Side chains at the interface of a minibinder and a Rhizobium PAS domain protein

Our target was a PAS domain-containing protein from Rhizobium, possibly just one domain of the full protein. The site was a largely hydrophobic stretch of its beta strands, together with neighbouring loops and a helix near the N-terminus.

The target sequence: MTDPAFDTLKRLRFPLLLVSNEGLIVFASDAAQRVLLGIEIVSMPISCFVFDWERIRPVRKEPAIVDAEIFGRDGEYLAVKAVVFQLRSGGRWLSGLAIGNVDEPVQALR

The starting design, a helical minibinder of 70 residues: QIYEYDKNIDFDKVDELGYSKEDLIKLVFLQYITELSENSDDSPEEIIEKALKKTIKEYPNLRSKLLPPQ

Computed backbone of the complex, before any changes:
Amino acid sequence: MTDPAFDTLKRLRFPLLLVSNEGLIVFASDAAQRVLLGIEIVSMPISCFVFDWERIRPVRKEPAIVDAEIFGRDGEYLAVKAVVFQLRSGGRWLSGLAIGNVDEPVQALR
Amino acid sequence: QIYEYDKNIDFDKVDELGYSKEDLIKLVFLQYITELSENSDDSPEEIIEKALKKTIKEYPNLRSKLLPPQ
Repeated sequence: MTDPAFDTLKRLRFPLLLVSNEGLIVFASDAAQRVLLGIEIVSMPISCFVFDWERIRPVRKEPAIVDAEIFGRDGEYLAVKAVVFQLRSGGRWLSGLAIGNVDEPVQALR
Repeated sequence: QIYEYDKNIDFDKVDELGYSKEDLIKLVFLQYITELSENSDDSPEEIIEKALKKTIKEYPNLRSKLLPPQ
């Protein structure tokens, strides 16, 4: 009965992505899918959506604010503020990306 | 420069970029993820959900900013 946890995470009001060591998106909130492609970005390489991911990916566990460039659904790179972080699960590390310059739900919370 | 949670978060950069409230909320939540993952064998989803619940418990007014209405 772990489905409620997963549903809650997808409904987050801000774009959140989790990325494997191989650079593949393994989780995307609904807000992230709306900002980037609009549908099914899980299993896609993060490099399709984030310019120079290797430069900005987290190198420390503590969250960090970074300036990033994302490739939005309108076909152009957008400069955004983002928070990158690391998460350990099952002895493996995932990289997190929380995009700060976000669509209406997060902007509405300002 | 990266600051930890009172010092893990770059408050000067947050203020300078104009995202102080929203960015602070996200950084608090994400710092809890970091802390909870260090002591857990839970899945990433479970760790993040626990961090979310902890954030809302300690800052109840943030629920509406993190999640849509039930």

Every structure and outcome here was predicted by computer, and none was tested in the laboratory. Each mutant was made from, and compared with, the best design up to that point, which I'll call the template.

1. We began with T34Q/P44A. The binder's Thr34, in helix 2, lay against target Lys61 and hydrogen-bonded to its backbone, while Pro44, in helix 3, rested on target Leu87, Ser89 and Leu94. The variant showed essentially unchanged predicted binding. Gln34 still touched Lys61 but lost the hydrogen bond, and binder Glu38 lost contact with that lysine. Ala44 traded the proline's packing for a backbone hydrogen bond to Ser89, which may have offset the losses. We kept the template.

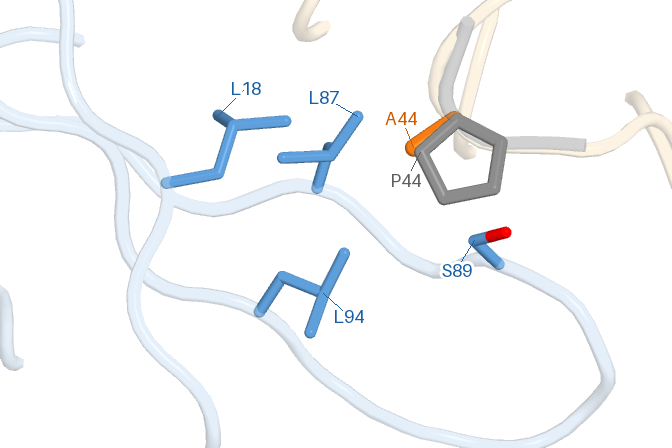
P44A, with the old side chain in gray, the new one in orange, and target Leu18, Leu87, Ser89 and Leu94 in blue. Here and below, any dashes link polar atoms that lie close in one sampled model; the text follows the consensus of the predictions, so the two can differ.

2. I2N changed a residue in the binder's N-terminal loop that had no lasting contact with the target. It left modelled binding about the same and was set aside. Asn2 found no partner either, and although binder Tyr5 now met target Glu62 and Ala64, that brought no evident advantage.

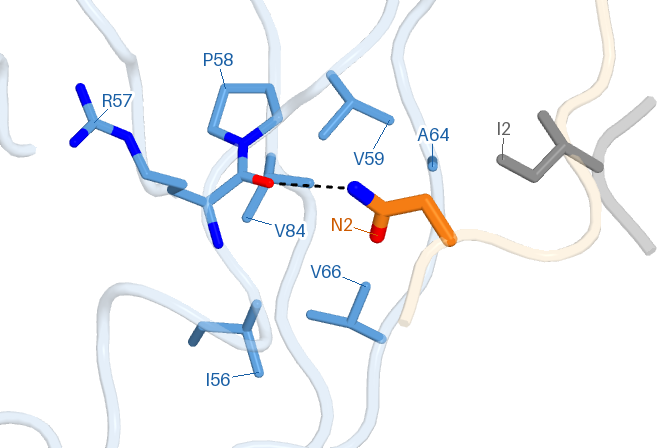
I2N near target Val59, Ala64 and Val66, with the old binder laid onto the new pose.

3. K26L/L52D altered two binder helices. Lys26, in helix 2, had leaned on target Phe14, and Leu52, in helix 3, on target Leu12. The prediction was a probable impairment, so the template stayed. The mutant could not be placed reliably on the target. Putting a charged aspartate against a leucine was a plausible cause, but we could not separate the two substitutions.

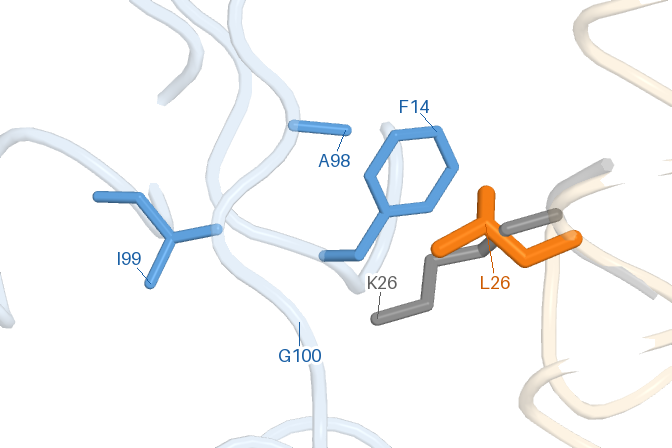
K26L beside target Phe14, Ala98, Ile99 and Gly100.

4. L66Q took us to the binder's C-terminal loop, where Leu66 touched target Phe14 and made a backbone-to-backbone hydrogen bond with target Arg13. Once it was introduced, the predicted interaction weakened, and we dropped it. No dependable bound arrangement emerged. Perhaps the nonpolar leucine helped seat this loop in a way that polar glutamine could not.

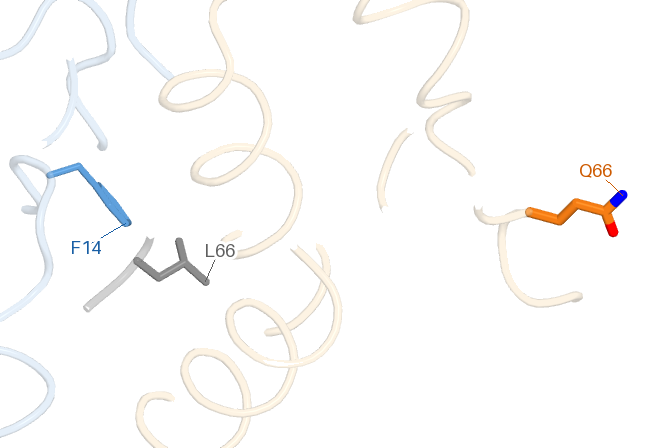
L66Q beside target Phe14, with the mutant laid onto the earlier design's pose.

5. I2E/Y19L changed two loop residues of the binder: Ile2, without a regular partner, and Tyr19, which lay against target Lys81. The pair appeared inconsequential for predicted binding and was not kept. Glu2 remained unengaged, while Leu19 touched target Ile65, so one packing contact may simply have replaced another.

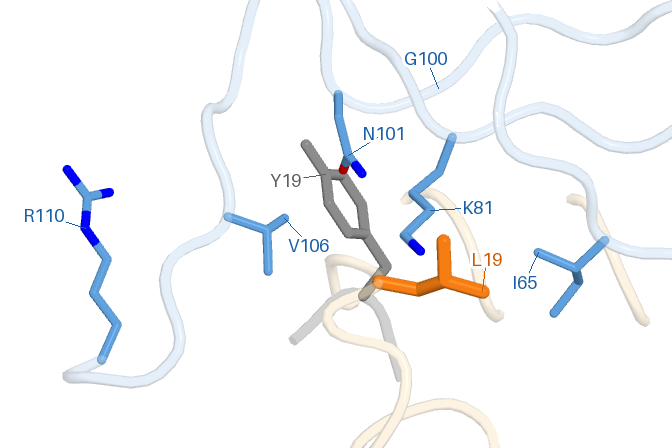
Y19L with target Ile65, Lys81, Gly100 and Asn101.

6. D10V/E22N removed two negative charges from the binder, at Asp10 in a loop and Glu22 in helix 2, neither in steady contact with the target. Carrying both, the binder was expected to bind no differently from the template, which stayed. The pose shifted, but neither new residue engaged the target, suggesting that these charges mattered little.

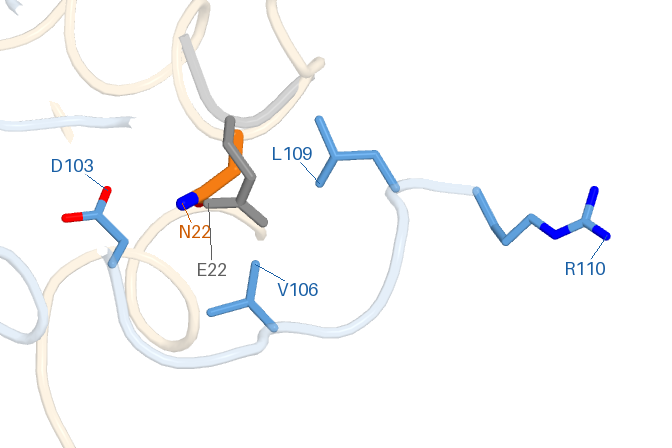
E22N with target Asp103, Val106, Leu109 and Arg110.

7. E4Y/K65L involved the loops at both ends of the binder. Glu4 had no stable contact, and Lys65 only grazed target Arg13. This variant showed improved predicted binding and became the template. Tyr4 lay against target Arg60, while Leu65 still only brushed Arg13. Elsewhere, binder Gln31 picked up target Pro63, and binder Tyr19 left target Lys81. An aromatic ring can pack well along an arginine, which made Tyr4 an attractive explanation, but neither substitution was tried alone.

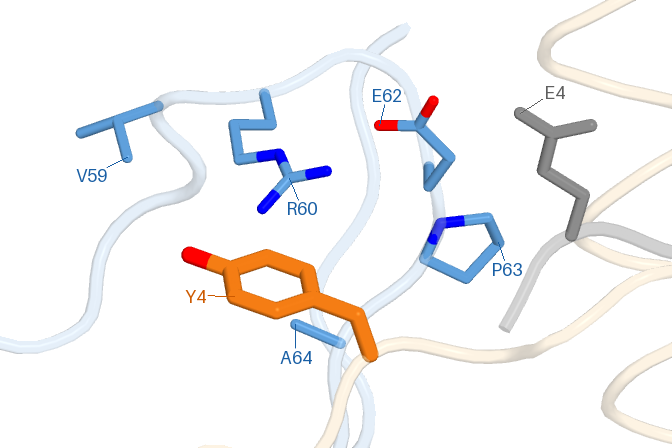
E4Y near target Arg60, Glu62, Pro63 and Ala64, with the old binder laid onto the new pose.

8. L66Q was then made in this new template, where binder Leu66 retained its backbone hydrogen bond with target Arg13. It greatly weakened computed binding and was discarded, with no trustworthy pose to inspect. Glutamine offers the same backbone groups as leucine, so the side chain presumably mattered by holding the loop in position.

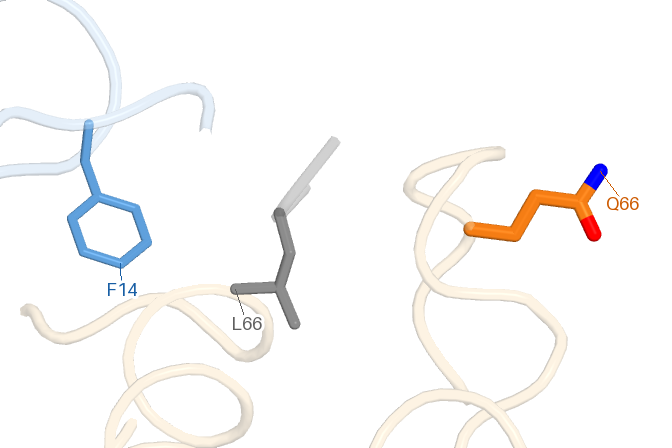
L66Q and target Phe14, with the mutant superimposed on the earlier design's pose.

9. E22A shortened a glutamate in binder helix 2 that had no consistent target partner. The computed verdict was a probable wash, and the template stood. Ala22 made no lasting contact either, which fitted a position that contributed little to the interface.

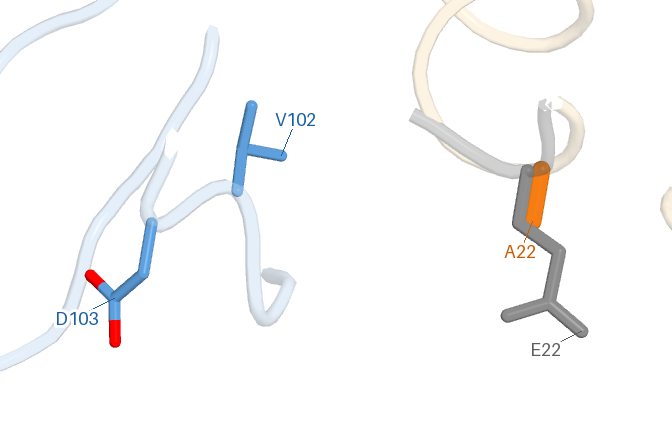
E22A near target Val102 and Asp103.

10. I47S put a small polar residue into binder helix 3, where Ile47 had pressed against target Leu87 and Ser89. With serine in place, the modelled interaction strengthened, and we carried it forward. Ser47 itself had no steady target contact. Binder Asp42 lost its backbone hydrogen bond to Ser89 and binder Ile48 left Leu87, while binder Glu38 gained target Trp93. Removing bulk may have let the helices settle differently, though the contacts alone did not explain the gain.

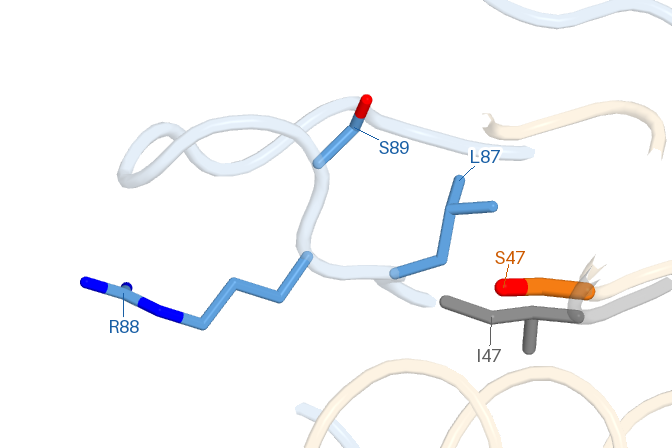
I47S beside target Leu87, Arg88 and Ser89.

11. L30G removed a side chain from the middle of binder helix 2, where leucine had sat on target Val83 and Phe85. It appeared highly beneficial to predicted binding and joined the template. Gly30 only skimmed target Pro63 and Phe85, but its neighbours found new partners: binder Asp23, Lys26 and Leu27 met target Ile65, Val83 and Pro63, respectively. In exchange, Leu27 left Val83, binder Phe29 left target Leu12, and binder Thr34 lost its hydrogen bond to target Lys61. Glycine usually destabilizes a helix, so why did it help? Possibly the leucine had propped the helix away from a better fit against the strands.

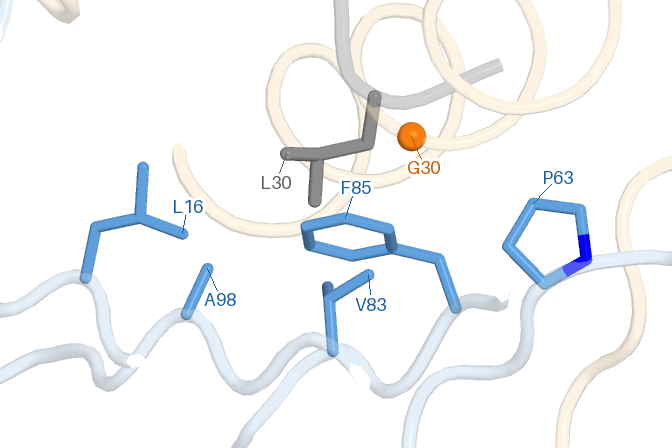
L30G with target Leu16, Pro63, Val83, Phe85 and Ala98.

12. L24F enlarged a residue of binder helix 2 that had only lightly touched target Ile65. Carrying it, the design was predicted to be a far weaker binder than the template, and we left it behind. Phe24 made no stable target contact, and the pose moved. Binder Gln1 lost its backbone hydrogen bond to target Asp67, and binder Tyr3 lost both backbone pairing and packing with Ile65. Binder Tyr4 now met target Val35 and Leu78, while binder Lys7 came near target Arg34, another positive charge. The larger ring may have dislodged the N-terminal segment from its place along the target strand.

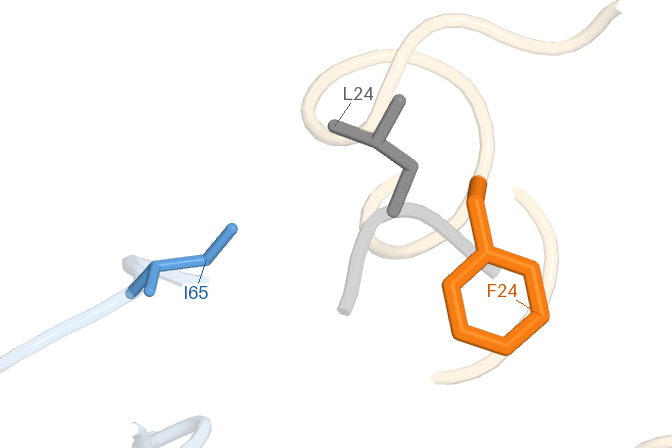
L24F beside target Ile65.

13. T34N returned to Thr34 in binder helix 2, which by now hydrogen-bonded to the backbone of target Gln86. The variant showed about the same computed binding and was not adopted. Asn34 made the same bond, although binder Pro44 lost touch with target Leu87. Either small polar side chain could apparently serve here.

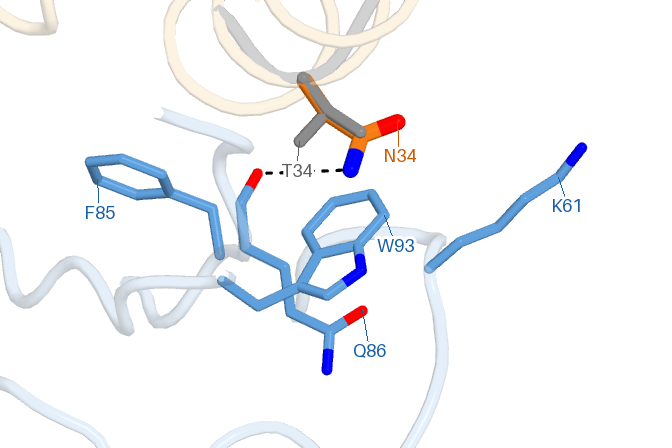
T34N with target Lys61, Phe85, Gln86 and Trp93.

14. Y3F/K26F introduced two phenylalanines. In the binder's N-terminal loop, Tyr3 had packed against target Ile65 and paired with its backbone; in helix 2, Lys26 had touched target Phe14 and Val83. The pair left predicted binding much as it was, so the template remained. Phe3 preserved both interactions, suggesting that the hydroxyl was dispensable. Phe26 kept its partners and added target Ala98, and binder Glu22 hydrogen-bonded to the backbone of target Asn101. These additions brought no clear benefit.

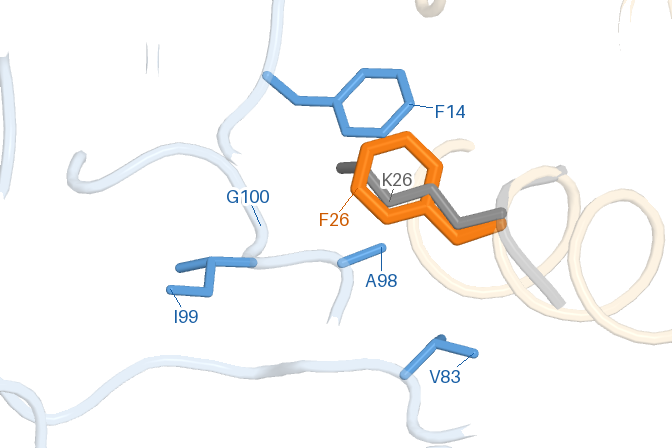
K26F with target Phe14, Val83, Ala98, Ile99 and Gly100.

15. P44S replaced the proline in binder helix 3 that rested on target Leu87, Ser89 and Leu94. It appeared inconsequential for modelled binding and was not retained. Ser44 made only glancing contact with those residues and target Leu18, and binder Glu45 lost target Phe6. As with the earlier alanine, the proline's packing seemed expendable.

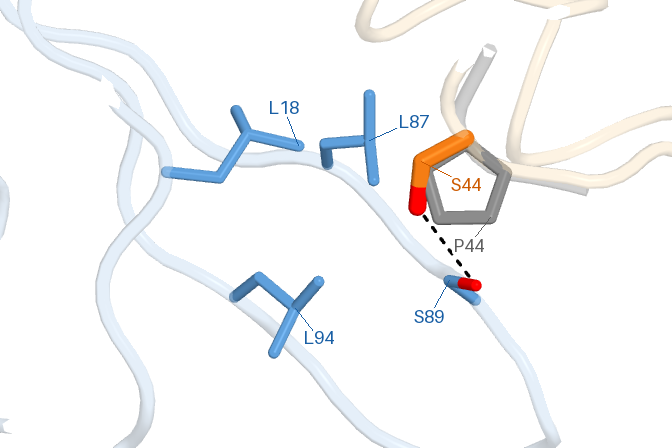
P44S with target Leu18, Leu87, Ser89 and Leu94.

16. F29M exchanged a ring in binder helix 2, which had lain against target Phe14, for a flexible nonpolar chain. Carrying it, the binder was predicted to be no different from the template, which we kept. Met29 still touched Phe14, so the contact apparently did not require an aromatic ring. Binder Lys26 gained a hydrogen bond to the backbone of target Ile99, while binder Leu67 lost target Leu12.

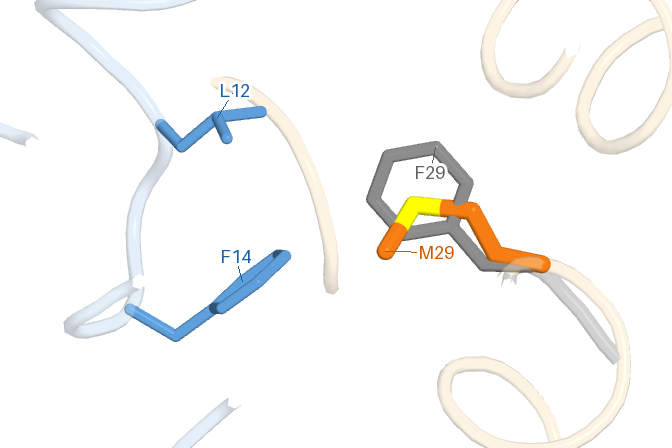
F29M beside target Leu12 and Phe14.

The best design overall was therefore mutant 11, carrying E4Y/L30G/I47S/K65L. Its predicted binding ranked far above the start, and its interface was modelled with confidence.

Its sequence: QIYYYDKNIDFDKVDELGYSKEDLIKLVFGQYITELSENSDDSPEESIEKALKKTIKEYPNLRSLLLPPQ

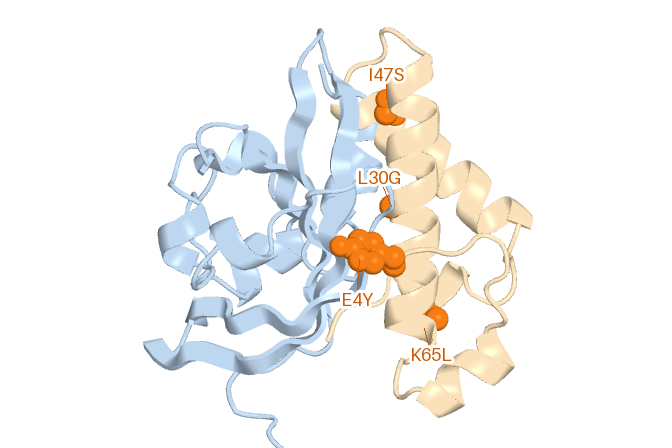
The whole final complex, with the target in pale blue, the binder in pale orange, and side chains that differ from the start as orange spheres.

So what did this target want from a binder? The predictions favored backbone hydrogen bonds at both ends. At the N-terminus, binder Gln1, Tyr3 and Tyr5 bonded to target Asp67, Ile65 and Pro63, with the aromatic Tyr4 against target Arg60, Glu62 and Ala64. At the C-terminus, binder Ser64 and Leu66 bonded to target Arg13, with the leucine side chain on target Phe14.

Between those ends, they favored nonpolar packing: binder Leu27 on target Pro63, Ala64 and Ile65, phenylalanine or methionine at binder position 29 on target Phe14, and binder Ile33 on target Phe85 and Leu87. Binder Ile48 and Leu52 together covered the target's leucine patch, including Leu9, Leu12 and Leu18. Polar contacts completed the interface, with threonine or asparagine at binder position 34 bonding to target Gln86, and binder Glu38 forming a salt bridge with target Lys61. Many of these positions were never varied alone, so their roles were inferred from the modelled structure.

The predictions also favored small residues in two places, glycine at binder position 30 and serine at 47, even though the larger originals had touched the target. Positions 2, 22 and 44 tolerated the changes tried. What the predictions argued against was glutamine at binder position 66, a bulky ring at 24, and leucine at 26 combined with aspartate at 52.